# Mutations in a nanobody against nucleoside 2-deoxyribosyltransferase

## The surface and the starting binder

The binder covers a patch of the target made from helices and the loops beside them. Acidic and basic side chains lie there next to greasy and aromatic ones. The target is nucleoside 2-deoxyribosyltransferase from the Bacillus cereus group, an enzyme that moves deoxyribose between nucleobases. The binder is a nanobody, a single antibody domain that contacts its target mainly through three loops, CDR1 to CDR3. No laboratory binding measurement supports anything below: the structures and the outcomes alike are computed predictions.

Target sequence: MAYENTGAKKIYLASPFFCEEEIERVAFMEKVLREQGFDVFSPREHQFDQYELFSKEWREVVYLNDMKHLMEADMVVAIYDGEGEGSDQGTIFEVGAGIVAGKFVIVFTEKHDGINLMLTDSCHAFLKGRQEALDYDWKNLPTNYWHGGVR

Starting nanobody sequence: QVQLQESGGGLVQAGGSLKLSCTASGLILTIAAMGWFRQIARKKREFVASINVFSGTTNYLDSVKGRFIISRDDAKNTLYLQMNSLKPEDTAVYYCAASWYGSGGRNEGYYQYWGQGTQVTVSS

Here is the predicted structure of the unmutated complex.
Amino acid sequence: MAYENTGAKKIYLASPFFCEEEIERVAFMEKVLREQGFDVFSPREHQFDQYELFSKEWREVVYLNDMKHLMEADMVVAIYDGEGEGSDQGTIFEVGAGIVAGKFVIVFTEKHDGINLMLTDSCHAFLKGRQEALDYDWKNLPTNYWHGGVR
Amino acid sequence: QVQLQESGGGLVQAGGSLKLSCTASGLILTIAAMGWFRQIARKKREFVASINVFSGTTNYLDSVKGRFIISRDDAKNTLYLQMNSLKPEDTAVYYCAASWYGSGGRNEGYYQYWGQGTQVTVSS
Repeated sequence: MAYENTGAKKIYLASPFFCEEEIERVAFMEKVLREQGFDVFSPREHQFDQYELFSKEWREVVYLNDMKHLMEADMVVAIYDGEGEGSDQGTIFEVGAGIVAGKFVIVFTEKHDGINLMLTDSCHAFLKGRQEALDYDWKNLPTNYWHGGVR
Repeated sequence: QVQLQESGGGLVQAGGSLKLSCTASGLILTIAAMGWFRQIARKKREFVASINVFSGTTNYLDSVKGRFIISRDDAKNTLYLQMNSLKPEDTAVYYCAASWYGSGGRNEGYYQYWGQGTQVTVSS
């Protein structure tokens, strides 16, 4: 049974954003989700410049703020892709936290044909490529299991 | 792949006004904050003002508060700096900058895209 999108639901958008490739990808998803009417929390939009980048204080406030918004969200949308061939470890941590917290978790990838079983067998929808993200029924939130490679 | 083009610099008498513009093109959806920096001859580049694209929150160098107003036209992807009550010490090359990160902030290291600069000269 597909889930119905009942108004301005809150989304935690989990993604790396530390190079232009990653920023362009997260910006695409920010636009898609906002055009659907979601209340999107995208961590790159809420940085703490009163602290030195990567200081202990900065790391603490970023972690706590991100976890607060993840716990308050109705859904997690995660971008599996990082720079190069890898995935971002922080994003995968947030996927796991979202699953344990009982969130509906959607995973987007445009660079990978295989995904680790811990994601494929826990997450609720997989979107492969930008056209699938554009075509997804964001109103009803159907489950969409992974059909590619599993490792 | 964001290009920033400044305009509006020039020569003005002390007490006068200028309005700087900066038009962004390219991957503009990557921009979460924009700002103005200036470089006075033989000195390090200094923060002037910034604006968060999403919240509209602004920050200013203390010495320009009340005289300079940063603003942005989202539809035109254009950043402005209205500079009033100009002083000779405001003479500098003014740079437009854009950041992937929403605060942008006072640290130039947070900004990934930079314009070529526009000269502002304030004569006494």

Residues are numbered sequentially along each chain, not by an antibody scheme. The helical part of the target site includes Glu20, Ile23, Glu24, Ala27, Lys31, Arg44 and Glu45; the loops supply Phe17, Phe18, Cys19, His46, Gln47, Asp49, Gln50 and Leu53. In the starting model, the binder's CDR1 lies along the helices, Phe54 of CDR2 rests against target Glu45, and CDR3 spans both regions. This design is the first running best.

## Thr30 to Gln and Tyr110 to Asp

This variant, with one mutation in CDR1 and one in CDR3, is predicted to be strongly deleterious, so the running best stayed in place. Thr30 had touched target Ile23 and formed a backbone hydrogen bond to Arg44, while Tyr110 had rested on Leu53. Neither replacement settled into a reliable modelled position. Charged Asp is probably a poor substitute for an aromatic ring beside Leu53, but the two effects cannot be separated.

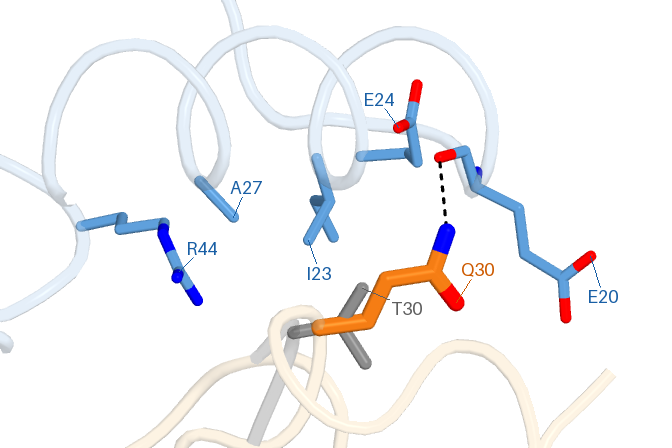
Thr30 to Gln near target residues Glu20, Ile23, Glu24, Ala27 and Arg44, with the old side chain in gray, the new one in orange and the target's residues in blue. Throughout, dashed lines are the polar contacts of just the one model drawn; the discussion ignores those that don't recur across predictions.

## Phe54 to Ile and Tyr110 to Trp

Combining these CDR2 and CDR3 mutations gave a better predicted binder, which became the running best. Ile54 kept the contact that Phe54 had made with target Glu45. Trp110 reached further than Tyr110, touching Gln47, Phe48, Asp49, Leu53 and Trp58, and its side chain formed a hydrogen bond to the backbone of Tyr51. The larger aromatic surface may account for the gain, though the pair was not split.

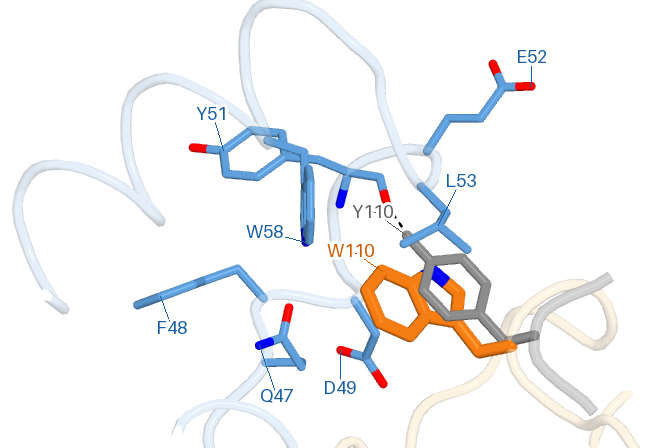
Tyr110 to Trp near target residues Gln47, Phe48, Asp49, Tyr51, Glu52, Leu53 and Trp58.

## Trp100 to Arg and Trp110 to Ser

With both CDR3 tryptophans replaced, the variant came out far behind in the prediction and was dropped. Trp100 had covered target Cys19, Glu20 and Ile23 and made a backbone hydrogen bond to Arg44; Trp110 had held the loop contacts just described. Neither Arg100 nor Ser110 was placed with confidence. Losing two broad aromatic surfaces at once is a likely reason, with no way to divide the blame.

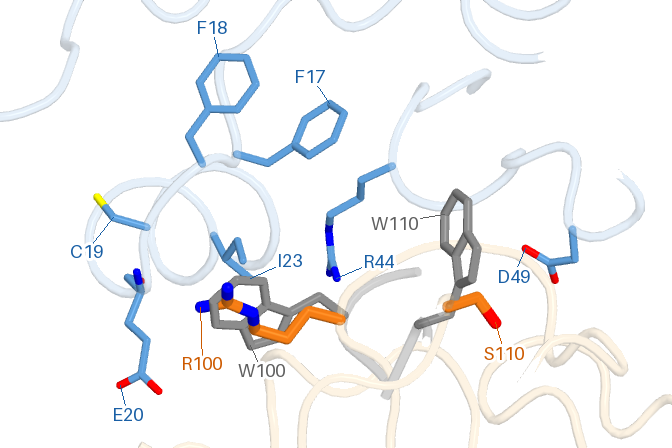
Trp100 to Arg and Trp110 to Ser near target residues Phe17, Phe18, Cys19, Glu20, Ile23, Arg44 and Asp49.

## Leu29 to Ser

This single CDR1 mutation is predicted to be about neutral, and the running best was kept. Residue 29 held its backbone hydrogen bond to target Arg44 with either side chain. Nearby, Leu27 lost its contact with Glu24. Since the shared bond comes from the backbone, the side chain here may matter little when it is small.

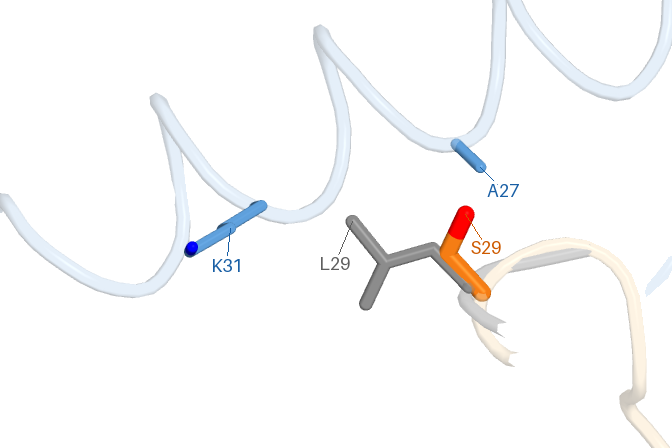
Leu29 to Ser near target residues Ala27 and Lys31.

## Leu29 to Trp and Ile31 to Tyr

Two bulky aromatics in CDR1 made a much poorer predicted binder, and the running best did not change. Leu29 had offered its backbone hydrogen bond to target Arg44, and Ile31 had only grazed the same residue. The model could not fix a position for either new side chain. Excess size is a plausible cause, given that small Ser29 had been tolerated, but position 31 changed too.

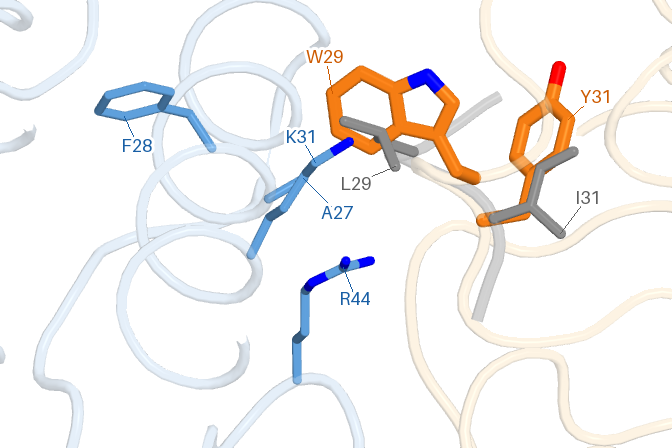
Leu29 to Trp and Ile31 to Tyr near target residues Ala27, Phe28, Lys31 and Arg44.

## Ser103 to Val and Asn107 to Asp

This CDR3 pair is superior by the score, and it became the running best. Val103 stayed against target Asp49, as Ser103 had, while residue 107 went from a marginal contact with Asp49 to none that held. Elsewhere in the loop, Gly102 gained a backbone-to-backbone hydrogen bond with Gln47 and Gly104 a backbone hydrogen bond to Asp49, although Trp110 lost Trp58. The added bonds may explain the gain; which mutation brought them is unknown.

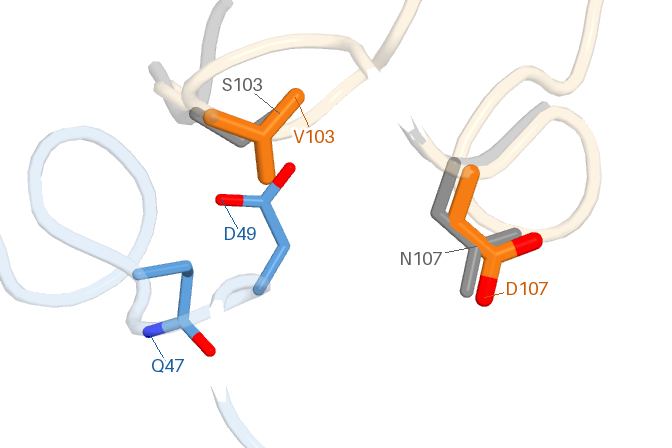
Ser103 to Val and Asn107 to Asp near target residues Gln47 and Asp49.

## Trp110 to Gly

Changed alone, this CDR3 position produced a variant far inferior by the score, and the running best remained. Trp110 had been lying against target Gln47, Asp49 and Leu53. Gly110 has no side chain to cover them, and its position was not modelled reliably. With no second mutation involved, the large predicted loss can be assigned to removing the tryptophan.

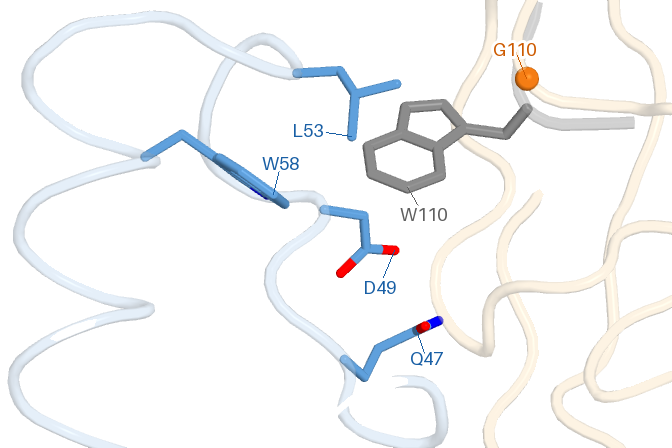
Trp110 to Gly near target residues Gln47, Asp49, Leu53 and Trp58.

## Gly104 to Asn

This single mutation near the middle of CDR3 is predicted to be beneficial, and it was carried forward as the running best. Gly104 had offered only a backbone hydrogen bond to target Asp49. Asn104 kept that bond, added a side-chain hydrogen bond to Asp49 and lay against the same residue. Val103 also gained contact with Gln47. A polar, uncharged side chain probably suits the acidic Asp49.

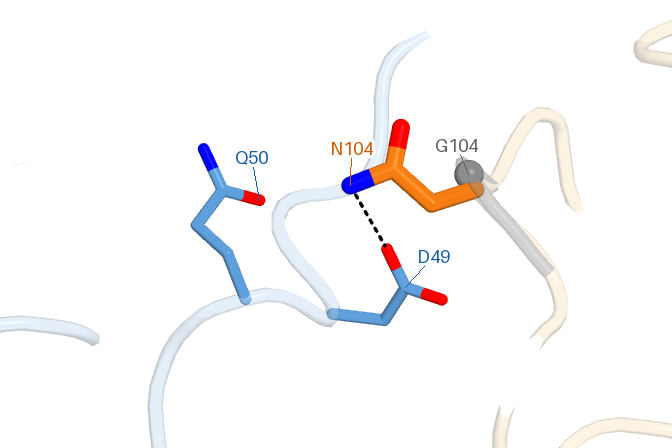
Gly104 to Asn near target residues Asp49 and Gln50.

## Ile54 to Asp and Gly102 to Ala

One mutation in CDR2 and one in CDR3 left this variant far behind in the prediction, and it was not kept. Asp54 placed a negative charge close to target Glu45, where Ile54 had made a neutral contact. Ala102 kept the backbone hydrogen bond with Arg44 and touched Glu45, but lost the bond with Gln47. Repulsion between like charges probably contributed, to an extent the pairing hides.

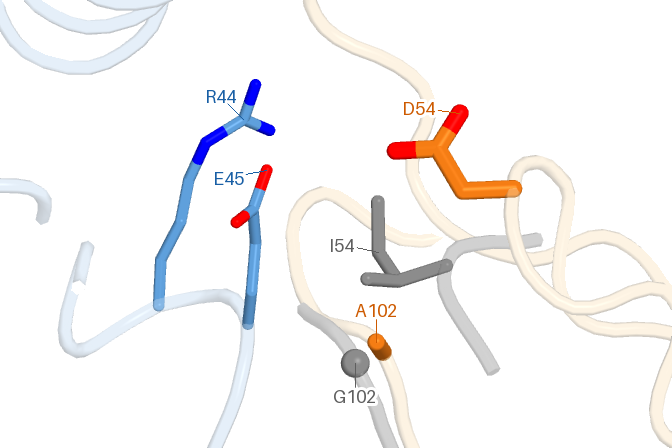
Gly102 to Ala and Ile54 to Asp near target residues Arg44 and Glu45.

## Tyr101 to Ala and Asn104 to Ser

These two CDR3 mutations are predicted to be strongly deleterious together, so the running best stood. Tyr101 had touched target Phe17, Arg44 and Gln47, with a side-chain hydrogen bond to the backbone of Phe17; Ala101 kept only Gln47. Ser104 retained both hydrogen bonds to Asp49 but not the wider contact. The loss of the tyrosine's ring and hydroxyl is the larger visible change, and so the likelier cause.

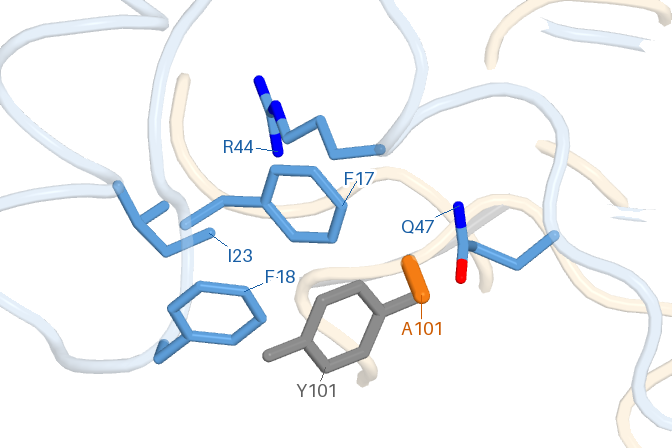
Tyr101 to Ala near target residues Phe17, Phe18, Ile23, Arg44 and Gln47.

## Gly102 to Ser and Arg106 to His

This CDR3 pair made a much poorer predicted binder and left the running best untouched. Ser102 gained contact with target Glu45 and a side-chain hydrogen bond to its backbone, yet the backbone bond with Gln47 disappeared, as did Val103's contact with Gln47. Residue 106 had been marginal at Asp49 and ended with no lasting contact. The new bond evidently did not compensate, perhaps because any side chain at 102 disturbs the loop.

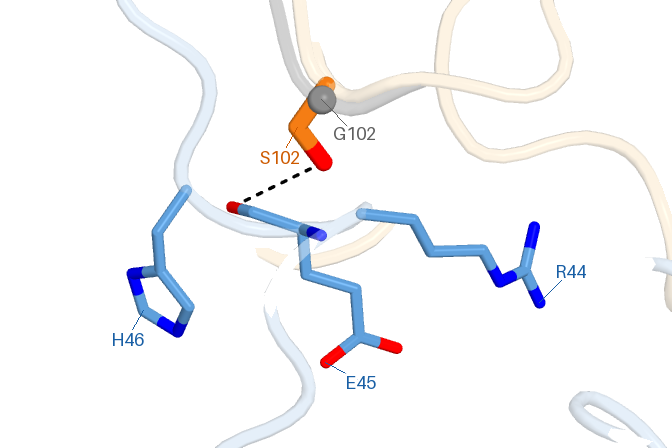
Gly102 to Ser near target residues Arg44, Glu45 and His46.

## Ile31 to Trp and Val103 to Lys

With these mutations in CDR1 and CDR3, the variant is far inferior by the score, and the running best was retained. Ile31 had been a fringe contact at target Arg44, while Val103 had rested on Gln47 and Asp49. Neither new side chain found a dependable position. Lys might have been expected to welcome acidic Asp49, so the contacts do not explain the size of the loss.

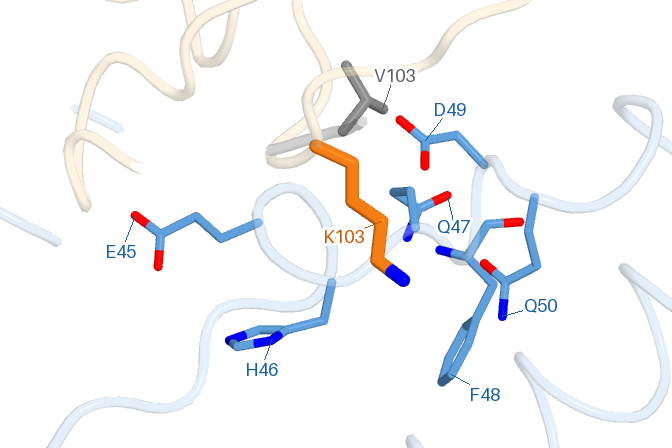
Val103 to Lys near target residues Glu45, His46, Gln47, Phe48, Asp49 and Gln50.

## Leu27 to Gly

This lone CDR1 mutation gave a poorer predicted binder, and the running best held. Leu27 had lain against target Glu20 and Glu24. Gly27 made no lasting contact with the target. The loss of the side chain's contact surface is the simplest explanation.

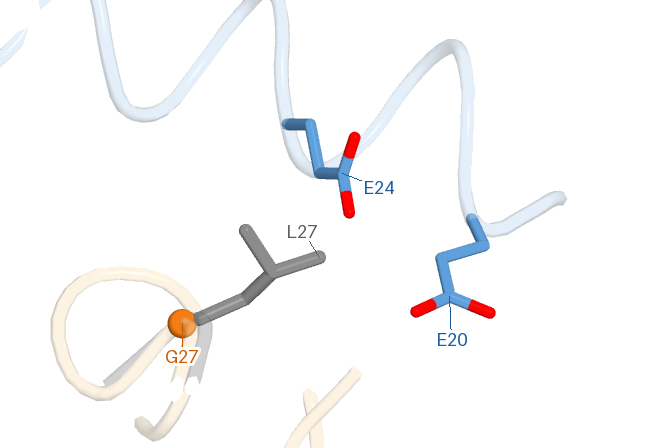
Leu27 to Gly near target residues Glu20 and Glu24.

## Ile31 to Ser and Gly102 to Pro

The variant joining these CDR1 and CDR3 mutations fell far behind in the prediction, leaving the running best as it was. Gly102 had formed backbone-to-backbone hydrogen bonds with target Arg44 and Gln47; Ile31 had contributed little. Both replacements were modelled without certainty. Proline's rigid ring is probably unsuited to a position that works through its backbone, though Ser31 may have played a part.

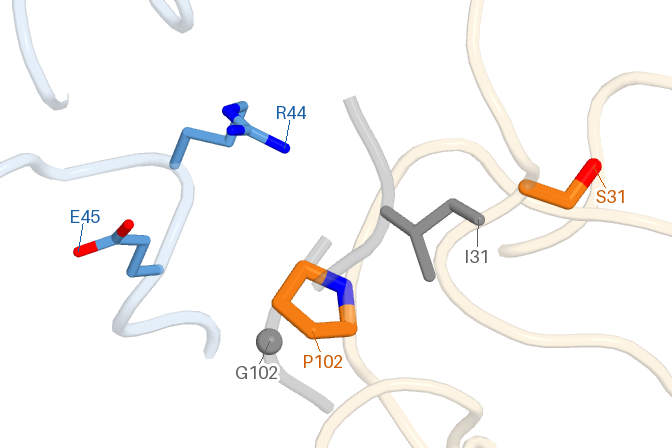
Gly102 to Pro and Ile31 to Ser near target residues Arg44 and Glu45.

## Thr30 to Ile and Val103 to Ser

This pair, in CDR1 and CDR3, is predicted to be deleterious, and the running best survived. Both positions appeared to gain: Ile30 added target Glu24 to its contacts, and Ser103 added a hydrogen bond to Asp49. Leu29, however, exchanged its backbone bond to Arg44 for contact with Ala27, and Tyr101 lost Arg44. Those losses may outweigh the gains, but the contacts alone do not settle it.

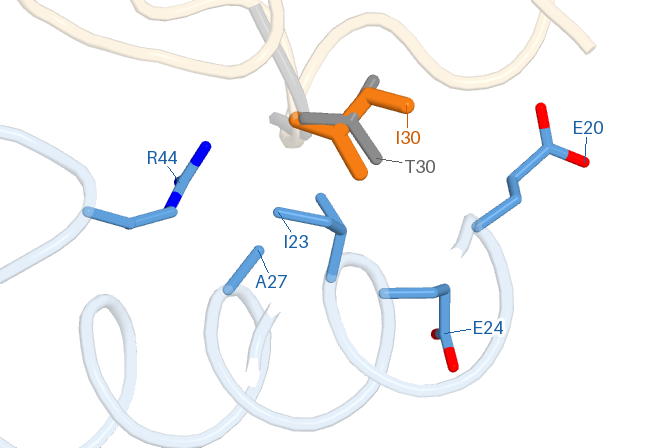
Thr30 to Ile near target residues Glu20, Ile23, Glu24, Ala27 and Arg44.

## Trp100 to His and Trp110 to Asn

Replacing both tryptophans with smaller polar residues is predicted to be strongly deleterious, and the running best was unchanged. His100 kept target Ile23 and the backbone hydrogen bond to Arg44, but lost Cys19 and Glu20. Asn110 had only a slight contact with Asp49. Leu29's backbone bond to Arg44 was also lost. Reduced aromatic surface is again the probable reason, shared between the two positions.

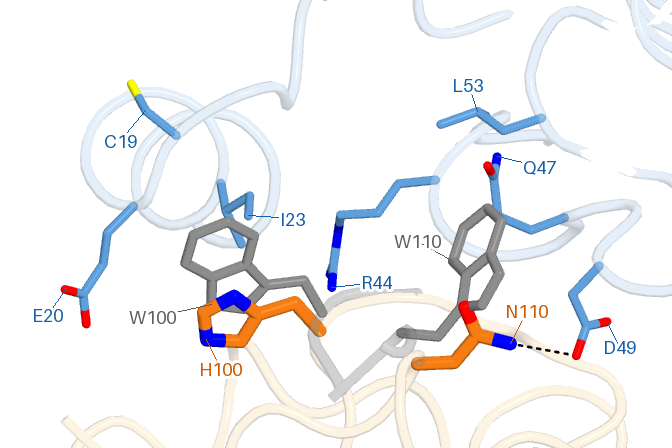
Trp100 to His and Trp110 to Asn near target residues Cys19, Glu20, Ile23, Arg44, Gln47, Asp49 and Leu53.

## Thr30 to Ile and Trp110 to Arg

This variant came out behind in the prediction, and the running best was not replaced. Ile30 again reached target Ile23 and Glu24 while keeping its backbone bond to Arg44. Arg110 touched only Asp49, giving up Gln47 and Leu53. Opposite charge at Asp49 seemingly did not make up for the tryptophan's broader contact.

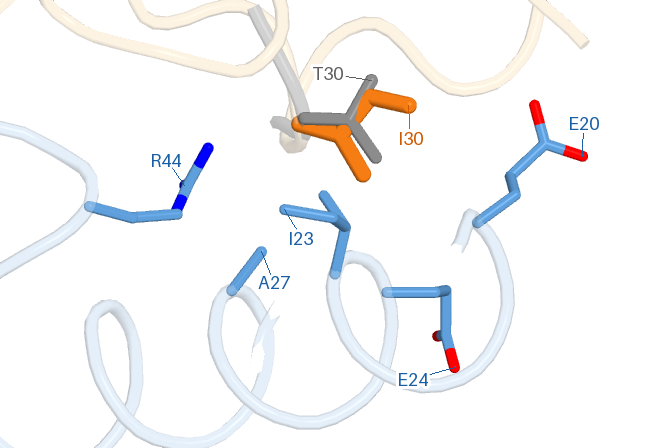
Thr30 to Ile near target residues Glu20, Ile23, Glu24, Ala27 and Arg44.

## The overall best design

The overall best is the variant that brought in Asn104. It carries Ile54, Val103, Asn104, Asp107 and Trp110, and is predicted to be far superior to the starting nanobody.

Final nanobody sequence: QVQLQESGGGLVQAGGSLKLSCTASGLILTIAAMGWFRQIARKKREFVASINVISGTTNYLDSVKGRFIISRDDAKNTLYLQMNSLKPEDTAVYYCAASWYGVNGRDEGWYQYWGQGTQVTVSS

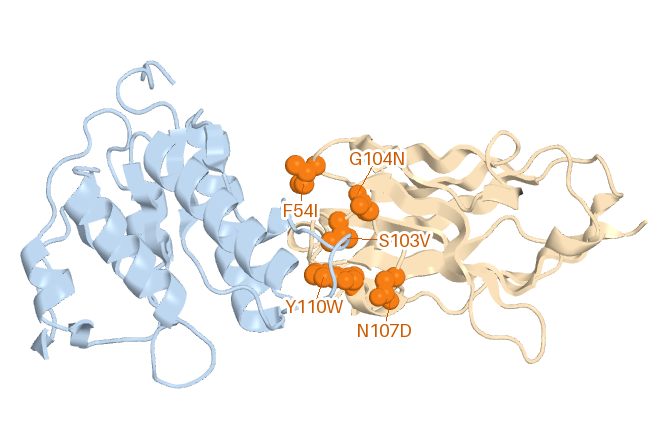
The whole final complex, with the target in pale blue, the binder in pale orange and the side chains that differ from the start as orange spheres.

## What this target wants from a binder

The predictions favor a CDR3 that carries most of the interface. Position 110 has the firmest lesson: it wants a large aromatic, preferably Trp, over target Gln47, Asp49 and Leu53, since Gly alone cost a great deal and every other replacement for Trp sat in a losing variant. Asn at 104 is favored for its hydrogen bonds to Asp49. Val at 103 looks suitable, though it was only ever tested in pairs.

Trp100 and Tyr101 appear worth keeping for their aromatic contacts around Ile23 and Phe17, and Gly102 for its backbone bonds with Arg44 and Gln47. Ala, Ser and Pro at 102 all accompanied large losses, but always beside a second mutation.

In CDR1, a greasy side chain at 27 is favored against Glu20 and Glu24. Position 29 tolerates Ser, whereas Trp there came with a large loss. Thr30 and Ile31 are best left alone for now, as no paired change at either helped. In CDR2, a neutral, greasy residue at 54 suits Glu45, and an acidic one is best avoided.